# Reading a basic, helical face: an antibody Fv against a Phytophthora RXLR effector

## The chemical problem at this site

The target was an RXLR effector family protein from Phytophthora, one of a large group of proteins these pathogens deliver into plant cells. The binder was an antibody Fv, numbered sequentially along each chain.

Target sequence: MQILHFGENARSLFMLDKPSEKRLRLVIALKKAPLSVDAWLELMRYPLTGNSAKYNKIRLLKRALTCVDSLEARQTAGYTEMCIMLAKLSDTEAGVRQHFHEMKKRRVGEKQPLLYEEEAAFDSC

Starting design, heavy and light chains: VH: EVQLVESGGGLVKPGGSLRLSCAASGYVFIDVDIHWVRQAPGKGLEWIGYIHPQDSVTHYNEKFKTRFTISVDKAKNSAYLQMNSLRAEDTAVYYCTREGPLSPYFDYWGQGTLVTVSS VL: DIQMTQSPSSLSASVGDRVTITCRASEDIYDFLAWYQQKPGKVPKLLIYDADKLETGVPSRFSGTGSGTDYTLTISSLQPEDVATYFCQQDYTVPLTFGQGTKLEIK

Predicted complex (target, then binder):
């Protein structure tokens, strides 16, 4: 059901490349469990293709994050991982830092080791 | 702090052209989309289109697609709205606004710049 | 294009009143709806996103409900600073479209 909630632009993102059986199964799973952070995260692991693949992934991540958003969801490993995926799509060091700042402001993953490990790895570059 | 400041509005005759500017500061400009929205006197808001500053990908409301062009200058952290073949009904306050870094909804708006199209 | 119709177009209420404003979409928008507040002479401010989620810093007297084509903004106890025009906006498909607005005044 949540896949149908993406709107026309989000629907076309799922059709940018040839559908695979794995992608089809993830879309069906999301229709059955629309607020599942884990199902959204599995979808993000399949590559998008085409001329605007990076931009289309940014748009998909932002939509997924709002669809599942709650104070509880923000503390999950999966939500935290999607935010980190989004941060890493920035083309600049300043952009990556801005996303980590935004995550802190919104209290994302406060007790998730992944957040601090990734921020530390970025800082040590 | 995030700021968006529009400029370039003014009086123009029908059939004329005008370019509006939106100067962005306080955030990483290339990471979020910029939208243009207008509000005619006494009317509601009308979406014009957006640009993704990183790669200049745009999308327009079909109503404006032939007359209006959205662009960016990444070096100046600025977006532009080029308006051609202006008509009286284009008289409005024009806003730039941005999406949030983690959200597709508009979290910061500029103060707006008035465009008046009159003979 | 998805038409967004608000009602009422204007209303007056007393401080402390419960106020409701409705927004109807011409087709299902799957909860991809925002509510904005625009005070006189000011820019719009986001109140509610995805139909029922409260933006940071917005007072808890504001809430959103609805699904499908019918959505409602509620102010549980009207305050003097809530005098504004309120707009809904669908974010389901382009072109993005706004309701015509609802002017809220204090009696």
């Amino acid at each position: 059901m949540q896949i149908l909630h993406f709107g026309e632009n989000a629907r076309s993102l799922f059709m940018l490349d040839k559908p695979s059986e794995k992608r089809l199964r993830l879309v069906i799973a999301l229709k059955k469990a629309p607020l599942s952070v884990d199902a959204w995260l599995e979808l993000m692991r399949y590559p998008l293709t085409g001329n605007s693949a990076k931009y289309n992934k940014i748009r998909l991540l932002k939509r997924a994050l709002t669809c599942v958003d709650s104070l509880e969801a923000r503390q999950t490993a999966g939500y935290t991982e999607m935010c980190i995926m989004l941060a890493k799509l920035s083309d600049t060091e300043a952009g990556v830092r801005q996303h980590f700042h935004e995550m802190k402001k919104r209290r994302v993953g406060e007790k998730q080791p992944l957040l601090y490990e990734e921020e530390a790895a970025f800082d040590s570059c | 702090e995030v700021q968006l400041v529009e400029s370039g509005g003014g009086l123009v005759k029908p059939g004329g052209s005008l370019r509006l500017s939106c100067a962005a500061s306080g955030y990483v400009f290339i990471d979020v989309d910029i939208h243009w929205v207008r509000q005619a006197p006494g009317k509601g808001l009308e979406w014009i289109g957006y640009i993704h500053p990183q790669d200049s990908v745009t999308h327009y409301n079909e109503k404006f697609k032939t007359r209006f062009t959205i662009s960016v200058d990444k070096a100046k952290n600025s977006a532009y709205l080029q308006m051609n073949s202006l008509r009286a009904e284009d008289t409005a306050v024009y806003y730039c606004t941005r999406e949030g870094p983690l959200s597709p909804y508009f979290d910061y708006w500029g103060q707006g710049t008035l465009v008046t199209v009159s003979s | 294009d998805i038409q967004m119709t608000q009602s009422p177009s204007s209303l007056s209420a007393s401080v402390g009143d419960r106020v409701t404003i409705t927004c109807r979409a011409s087709e299902d928008i799957y909860d991809f709806l925002a509510w904005y507040q625009q005070k006189p002479g000011k820019v719009p401010k986001l109140l509610i996103y995805d139909a029922d989620k409260l933006e940071t810093g917005v007072p808890s007297r504001f809430s959103g409900t609805g699904s499908g084509t019918d959505y409602t903004l509620t102010i549980s106890s009207l305050q003097p600073e809530d005098v504004a025009t309120y707009f809904c906006q669908q974010d389901y498909t382009v072109p993005l479209t706004f309701g015509q607005g609802t002017k809220l005044e204090i009696k």

Structures and outcomes alike were computed, not measured: the poses are modelled, and the rankings rest on a model's own scoring of the interface.

The site is mostly helical and strongly basic. Target Lys54, Arg59, Lys62, Arg63, Arg74 and Arg106 invite acidic partners, yet Asp69, Asp91 and Glu102 sit among them, as do greasy residues such as Leu65, Cys83, Leu86 and Met103. A binder must therefore match charge in some places and bury carbon in others. The starting design set heavy-chain Glu99 against Lys62, light-chain Asp50 and Asp91 against Arg63, and heavy-chain Val28 against Ala94, Gly95 and Gln98.

Each trial changed the baseline, meaning the best design so far, and a variant replaced it only when predicted to be better.

## CDR-H3 over Lys62 and Thr66

Trial 1 paired heavy-chain S103A with light-chain Y30R. Ser103, in CDR-H3, made only slight contact with target Lys62 and Thr66; Tyr30, in CDR-L1, had no lasting target contact. For S103A/Y30R, the predicted affinity showed a large loss, and the baseline stood. The model could not place either new side chain reliably. Arginine adds positive charge to an already basic neighborhood, which may have hurt, but the pair cannot be separated.

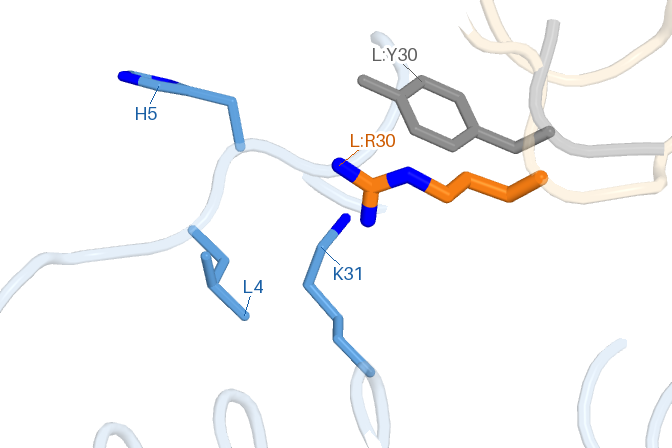
Light-chain Y30R near target Leu4, His5 and Lys31, with the old side chain in gray, the new one in orange and the target's residues in blue. The close-ups each come from a single predicted structure, whose polar contacts are dashed; the text counts only contacts that most of the models share.

Trial 2 made one mutation, heavy-chain P104R. Pro104, also in CDR-H3, packed against target Lys62 and Thr66. The effect of P104R was predicted to be strongly unfavorable for binding, so the baseline was kept. No trustworthy pose emerged. The likely reason is charge: the new arginine would sit close to Lys62, with Arg59 and Arg63 nearby.

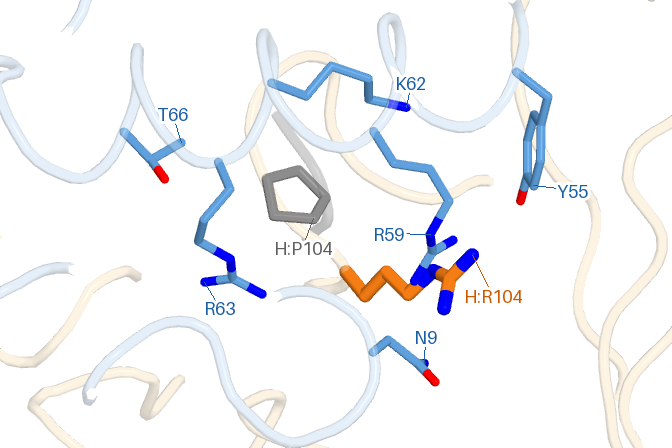
Heavy-chain P104R, laid onto the earlier design's pose, near target Asn9, Tyr55, Arg59, Lys62, Arg63 and Thr66.

## From the Ala94–Gln98 stretch to Arg63

Trial 3 joined heavy-chain V28I to light-chain D91E. Val28, in CDR-H1, packed on target Ala94, Gly95 and Gln98. Asp91, in CDR-L3, held Arg63 through a salt bridge and a hydrogen bond from its backbone. With V28I/D91E engineered in, the target was predicted to find the binder a much looser partner, and the baseline did not change. Neither contact could be modelled with confidence. Both mutations keep the chemical character but add size, so a tight fit at one or both positions is a plausible reason.

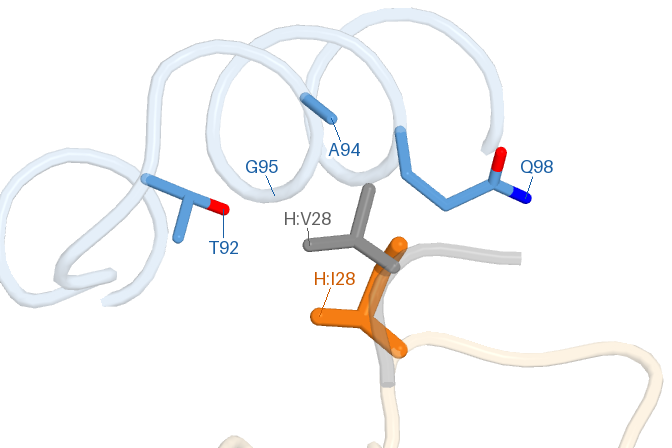
Heavy-chain V28I near target Thr92, Ala94, Gly95 and Gln98.

Trial 4 combined heavy-chain S103V with light-chain F32M. Ser103 still had its slight contact with Lys62 and Thr66, while Phe32, in CDR-L1, packed on target Phe6, Arg63 and Cys67. The modelled interaction suffered plainly, and the baseline remained. The pose shifted. Val103 added only a faint touch on Arg106, and Met32 kept Arg63 alone. Light-chain Tyr30 gained packing on Ile28, but heavy-chain Pro104 lost Lys62, light-chain Asp50 lost its hydrogen bond to Thr66, and Asp91 lost its backbone hydrogen bond to Arg63. Those lost polar contacts may explain the result, though not which mutation caused it.

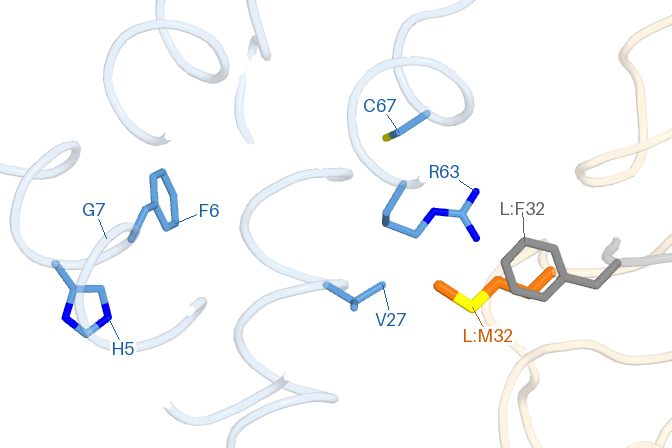
Light-chain F32M near target His5, Phe6, Gly7, Val27, Arg63 and Cys67.

Trial 5 changed two light-chain residues, F32L/D91N. Phe32 packed on Phe6, Arg63 and Cys67; Asp91 paired with Arg63 by salt bridge and backbone hydrogen bond. The variant showed a clear gain in predicted affinity and became the new baseline, carrying both mutations. Leu32 packed only on Arg63. Asn91 kept the backbone hydrogen bond and added a side-chain hydrogen bond and packing to the same arginine. Tyr30 gained Ile28 and Lys32, and Tyr92 gained Leu24, while Asp50 lost its salt bridge with Arg63. Asparagine can hydrogen-bond without a charge, which fits its new contacts, but the contacts do not explain why losing two salt bridges should help, nor how the credit divides.

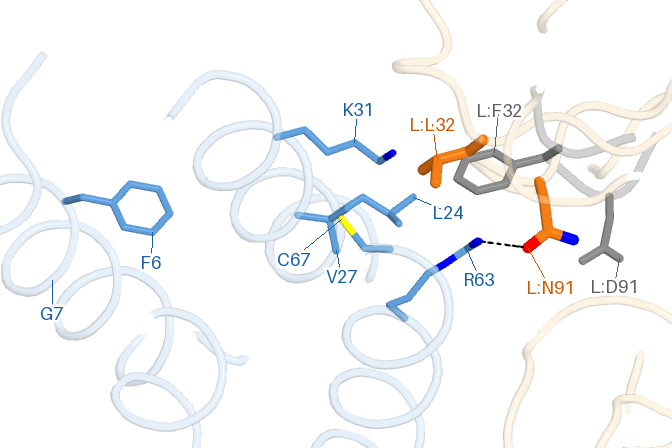
Light-chain F32L and D91N near target Phe6, Gly7, Leu24, Val27, Lys31, Arg63 and Cys67.

## The Lys105 rim and the Lys62 anchor

Trial 6 made heavy-chain Y108V. Tyr108, at the far end of CDR-H3, only grazed target Lys105. The effect was predicted to be neutral for binding, and the baseline was retained. Val108 had no lasting target contact. The smaller side chain probably gave up little because there was little to lose.

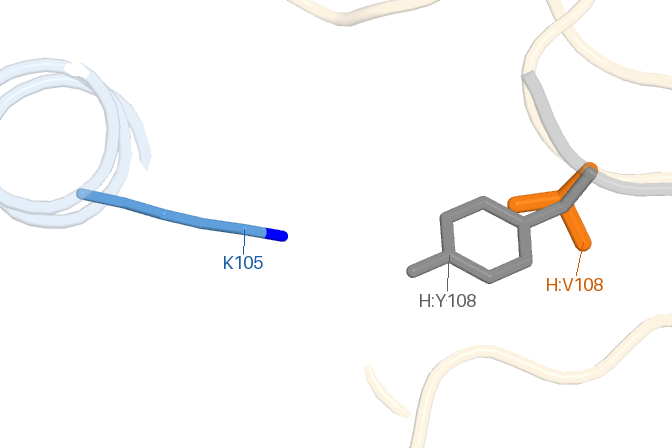
Heavy-chain Y108V near target Lys105.

Trial 7 put heavy-chain E99M together with light-chain Y92D. Glu99, in CDR-H3, formed a salt bridge with target Lys62; Tyr92, in CDR-L3, packed on Leu24 and Ile28. The target was expected to find E99M/Y92D a far looser partner, so the baseline stayed. The model lost a dependable view of both contacts. Methionine cannot pair with a lysine's charge, and aspartate is a poor match for leucine and isoleucine, so either change could have contributed.

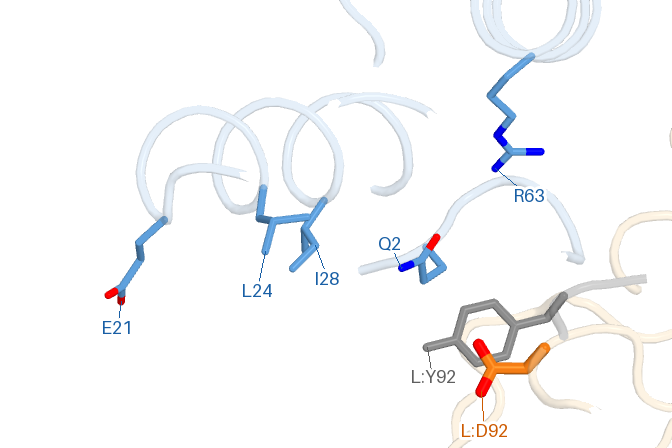
Light-chain Y92D near target Gln2, Glu21, Leu24, Ile28 and Arg63.

## CDR-H1 against Ser90 to Gln98

Trial 8 made heavy-chain V28P. In this baseline Val28 packed on Ala94, Gly95 and Gln98, and its backbone also hydrogen-bonded to Gln98. The interaction was predicted to suffer badly, and the baseline held. No secure pose was found for Pro28. Proline's restricted backbone may be unsuitable where the backbone itself takes part in binding.

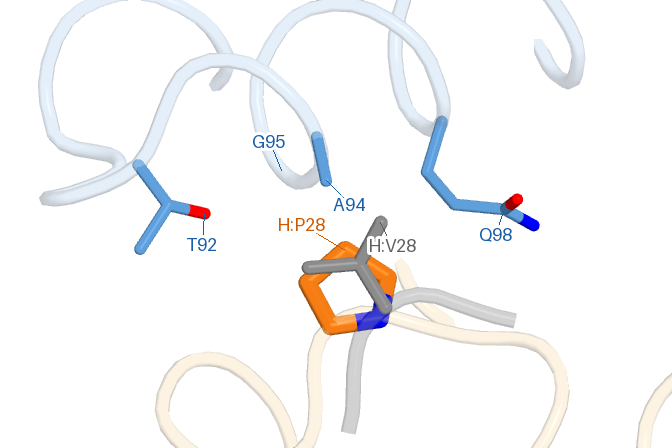
Heavy-chain V28P near target Thr92, Ala94, Gly95 and Gln98.

Trial 9 coupled heavy-chain D31L with light-chain L32F, the latter restoring the starting residue. Asp31, in CDR-H1, hydrogen-bonded to target Ser90, and Leu32 packed on Arg63. D31L/L32F brought a large loss in predicted affinity, leaving the baseline in place. Neither side chain had a pose worth interpreting. Leucine cannot replace the hydrogen bond to Ser90, a likely cost, but the share owed to Phe32 is unknown.

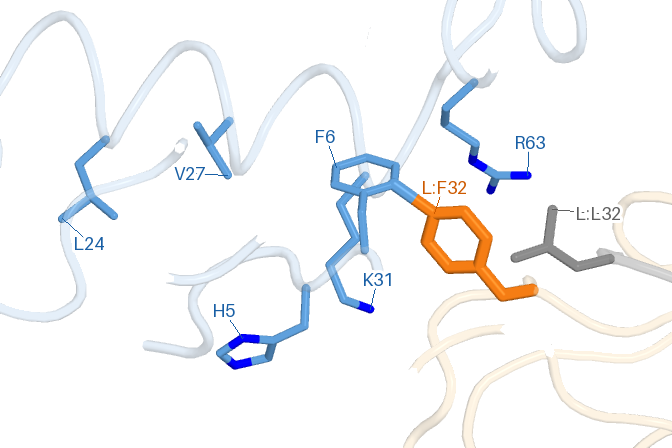
Light-chain L32F near target His5, Phe6, Leu24, Val27, Lys31 and Arg63.

## CDR-H3 beside Lys62 and Arg63

Trial 10 joined S103R and Y108V, both in the heavy chain. Ser103 now made a backbone hydrogen bond to Lys62, and Tyr108 still grazed Lys105. The predicted effect was strongly unfavorable for binding, and the baseline was unchanged. The modelled contacts were too uncertain to read. Since Y108V alone had been neutral, S103R was the likelier cause, perhaps because it brought positive charge near Lys62 and Arg106.

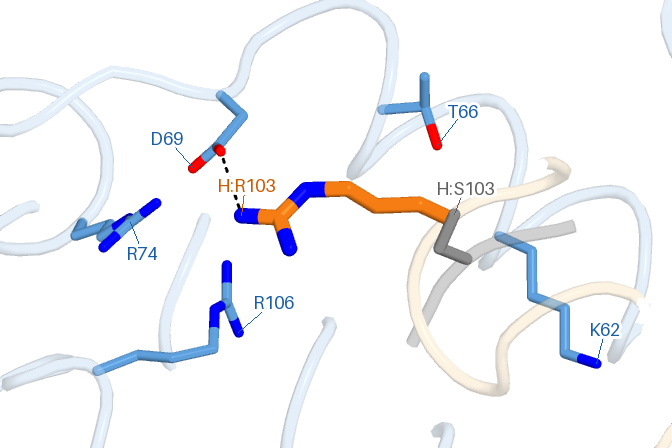
Heavy-chain S103R near target Lys62, Thr66, Asp69, Arg74 and Arg106.

Trial 11 combined heavy-chain S103T with heavy-chain Y105E. Ser103 had the same backbone hydrogen bond to Lys62, and Tyr105 lightly touched Arg63 and Thr66. The model expected the target to find S103T/Y105E a much looser partner, and the baseline was kept. Again there was no reliable placement. Charge alone would favor a glutamate near Arg63, so the cause remains unexplained.

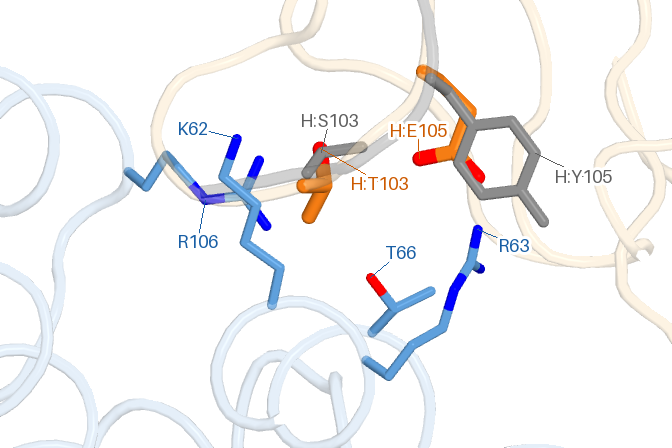
Heavy-chain S103T and Y105E near target Lys62, Arg63, Thr66 and Arg106.

## The Tyr55 side and the Glu102 helix

Trial 12 paired heavy-chain I30V with heavy-chain V57M. Ile30, in CDR-H1, skimmed target Thr92; Val57, in CDR-H2, skimmed Tyr55. The interaction was predicted to be essentially unaffected, so the baseline stood. Val30 kept its faint contact, Met57 packed properly on Tyr55, and heavy-chain Leu102 gained Leu86. Methionine's greater length may account for the added packing on Tyr55, but more contact brought no predicted benefit.

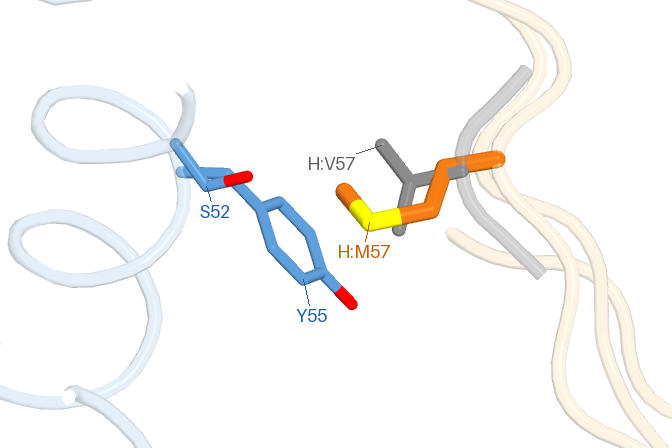
Heavy-chain V57M near target Ser52 and Tyr55.

Trial 13 made heavy-chain L102F. Leu102, in CDR-H3, packed on target Glu102. The change gave a clear gain in predicted affinity and became the new baseline. Phe102 packed on Cys83, Leu86, His99, Glu102, Met103 and Arg106. Heavy-chain Pro101 lost Glu102, and light-chain Tyr30 and Tyr92 lost Lys32 and Leu24. The larger aromatic ring probably covers this mixed, partly greasy patch better than leucine did, and as a single mutation it can take the credit.

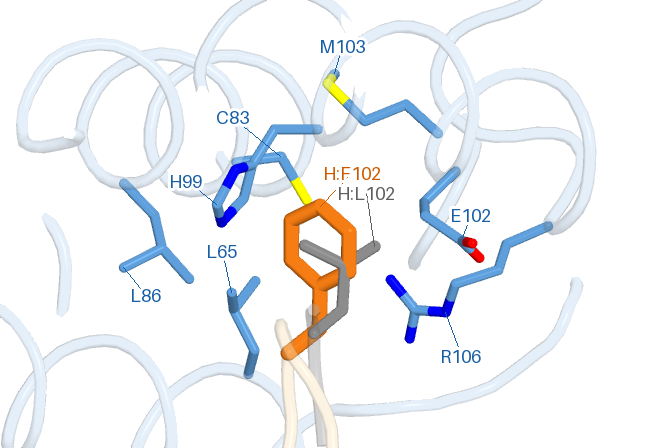
Heavy-chain L102F near target Leu65, Cys83, Leu86, His99, Glu102, Met103 and Arg106.

## The Asp69 edge and the tip of CDR-H3

Trial 14 made light-chain Y49I. Tyr49, a framework residue, packed on target Thr66 and hydrogen-bonded to Asp69. The effect was predicted to be plainly unfavorable for binding, and the baseline was kept. Ile49 still packed on Thr66 but lost Asp69, as its hydrocarbon side chain cannot hydrogen-bond; that is the likeliest reason. Heavy-chain Glu99 gained a salt bridge with Arg59 and light-chain Lys53 gained Thr66, while Val28 lost its backbone hydrogen bond to Gln98 and Pro104 lost Thr66.

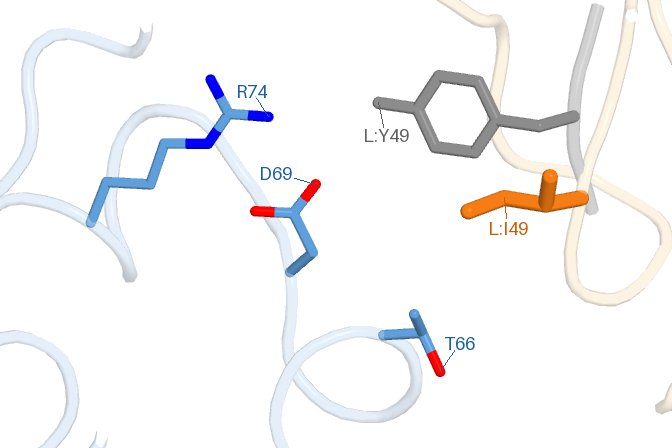
Light-chain Y49I near target Thr66, Asp69 and Arg74.

Trial 15 made heavy-chain P101I. Pro101, in CDR-H3, lightly touched Lys62, Leu86, His99 and Glu102. The target was predicted to find P101I an unchanged partner, and the baseline remained. Ile101 packed on Gln98, His99 and Glu102, and Phe102 gained Leu65. The contacts do not show why this extra packing went unrewarded.

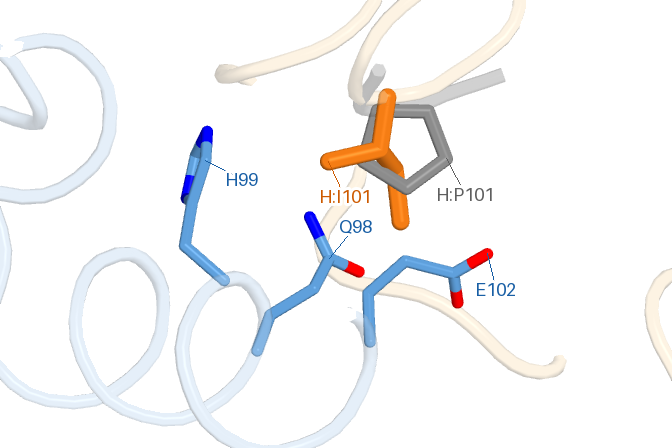
Heavy-chain P101I near target Gln98, His99 and Glu102.

## The resulting design

The best design combined light-chain F32L/D91N with heavy-chain L102F. It was predicted to be far better than the starting design, with a confidently modelled interface.

Final design, heavy and light chains: VH: EVQLVESGGGLVKPGGSLRLSCAASGYVFIDVDIHWVRQAPGKGLEWIGYIHPQDSVTHYNEKFKTRFTISVDKAKNSAYLQMNSLRAEDTAVYYCTREGPFSPYFDYWGQGTLVTVSS VL: DIQMTQSPSSLSASVGDRVTITCRASEDIYDLLAWYQQKPGKVPKLLIYDADKLETGVPSRFSGTGSGTDYTLTISSLQPEDVATYFCQQNYTVPLTFGQGTKLEIK

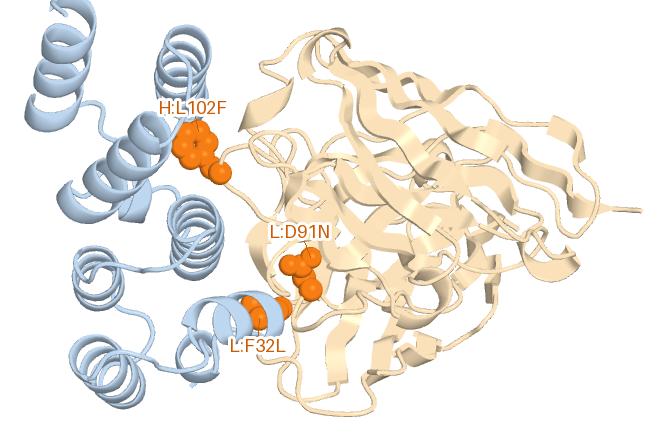
The whole final complex, with the target in pale blue, the binder in pale orange and the side chains that differ from the start as orange spheres.

## What this target wants from a binder

The predictions favor a large aromatic at heavy-chain 102, where phenylalanine spans Cys83, Leu86 and Met103 and their polar neighbors. This is the best-isolated lesson.

They favor keeping valine at heavy-chain 28: proline fared badly alone, and isoleucine did so in a pair. Light-chain Tyr49 merits keeping for its reach to Asp69.

Near Lys62, Arg63 and Arg106, the predictions disfavor added positive charge. Arginine at heavy-chain 104 failed alone, and at 103 it was the likelier culprit. Every replacement of Ser103 came in a losing pair, so serine is the cautious choice. Heavy-chain Glu99 and Asp31 look worth holding for Lys62 and Ser90, though each was tested only alongside another mutation.

Opposite Arg63, a neutral hydrogen-bonding asparagine at light-chain 91 is favored in combination with Leu32; their separate merits are unknown. An acid facing a base is not automatically the best answer here.

Heavy-chain 101 and 108 look tolerant, as does the 30 and 57 pair. Extra contacts at such places should not be mistaken for predicted gains.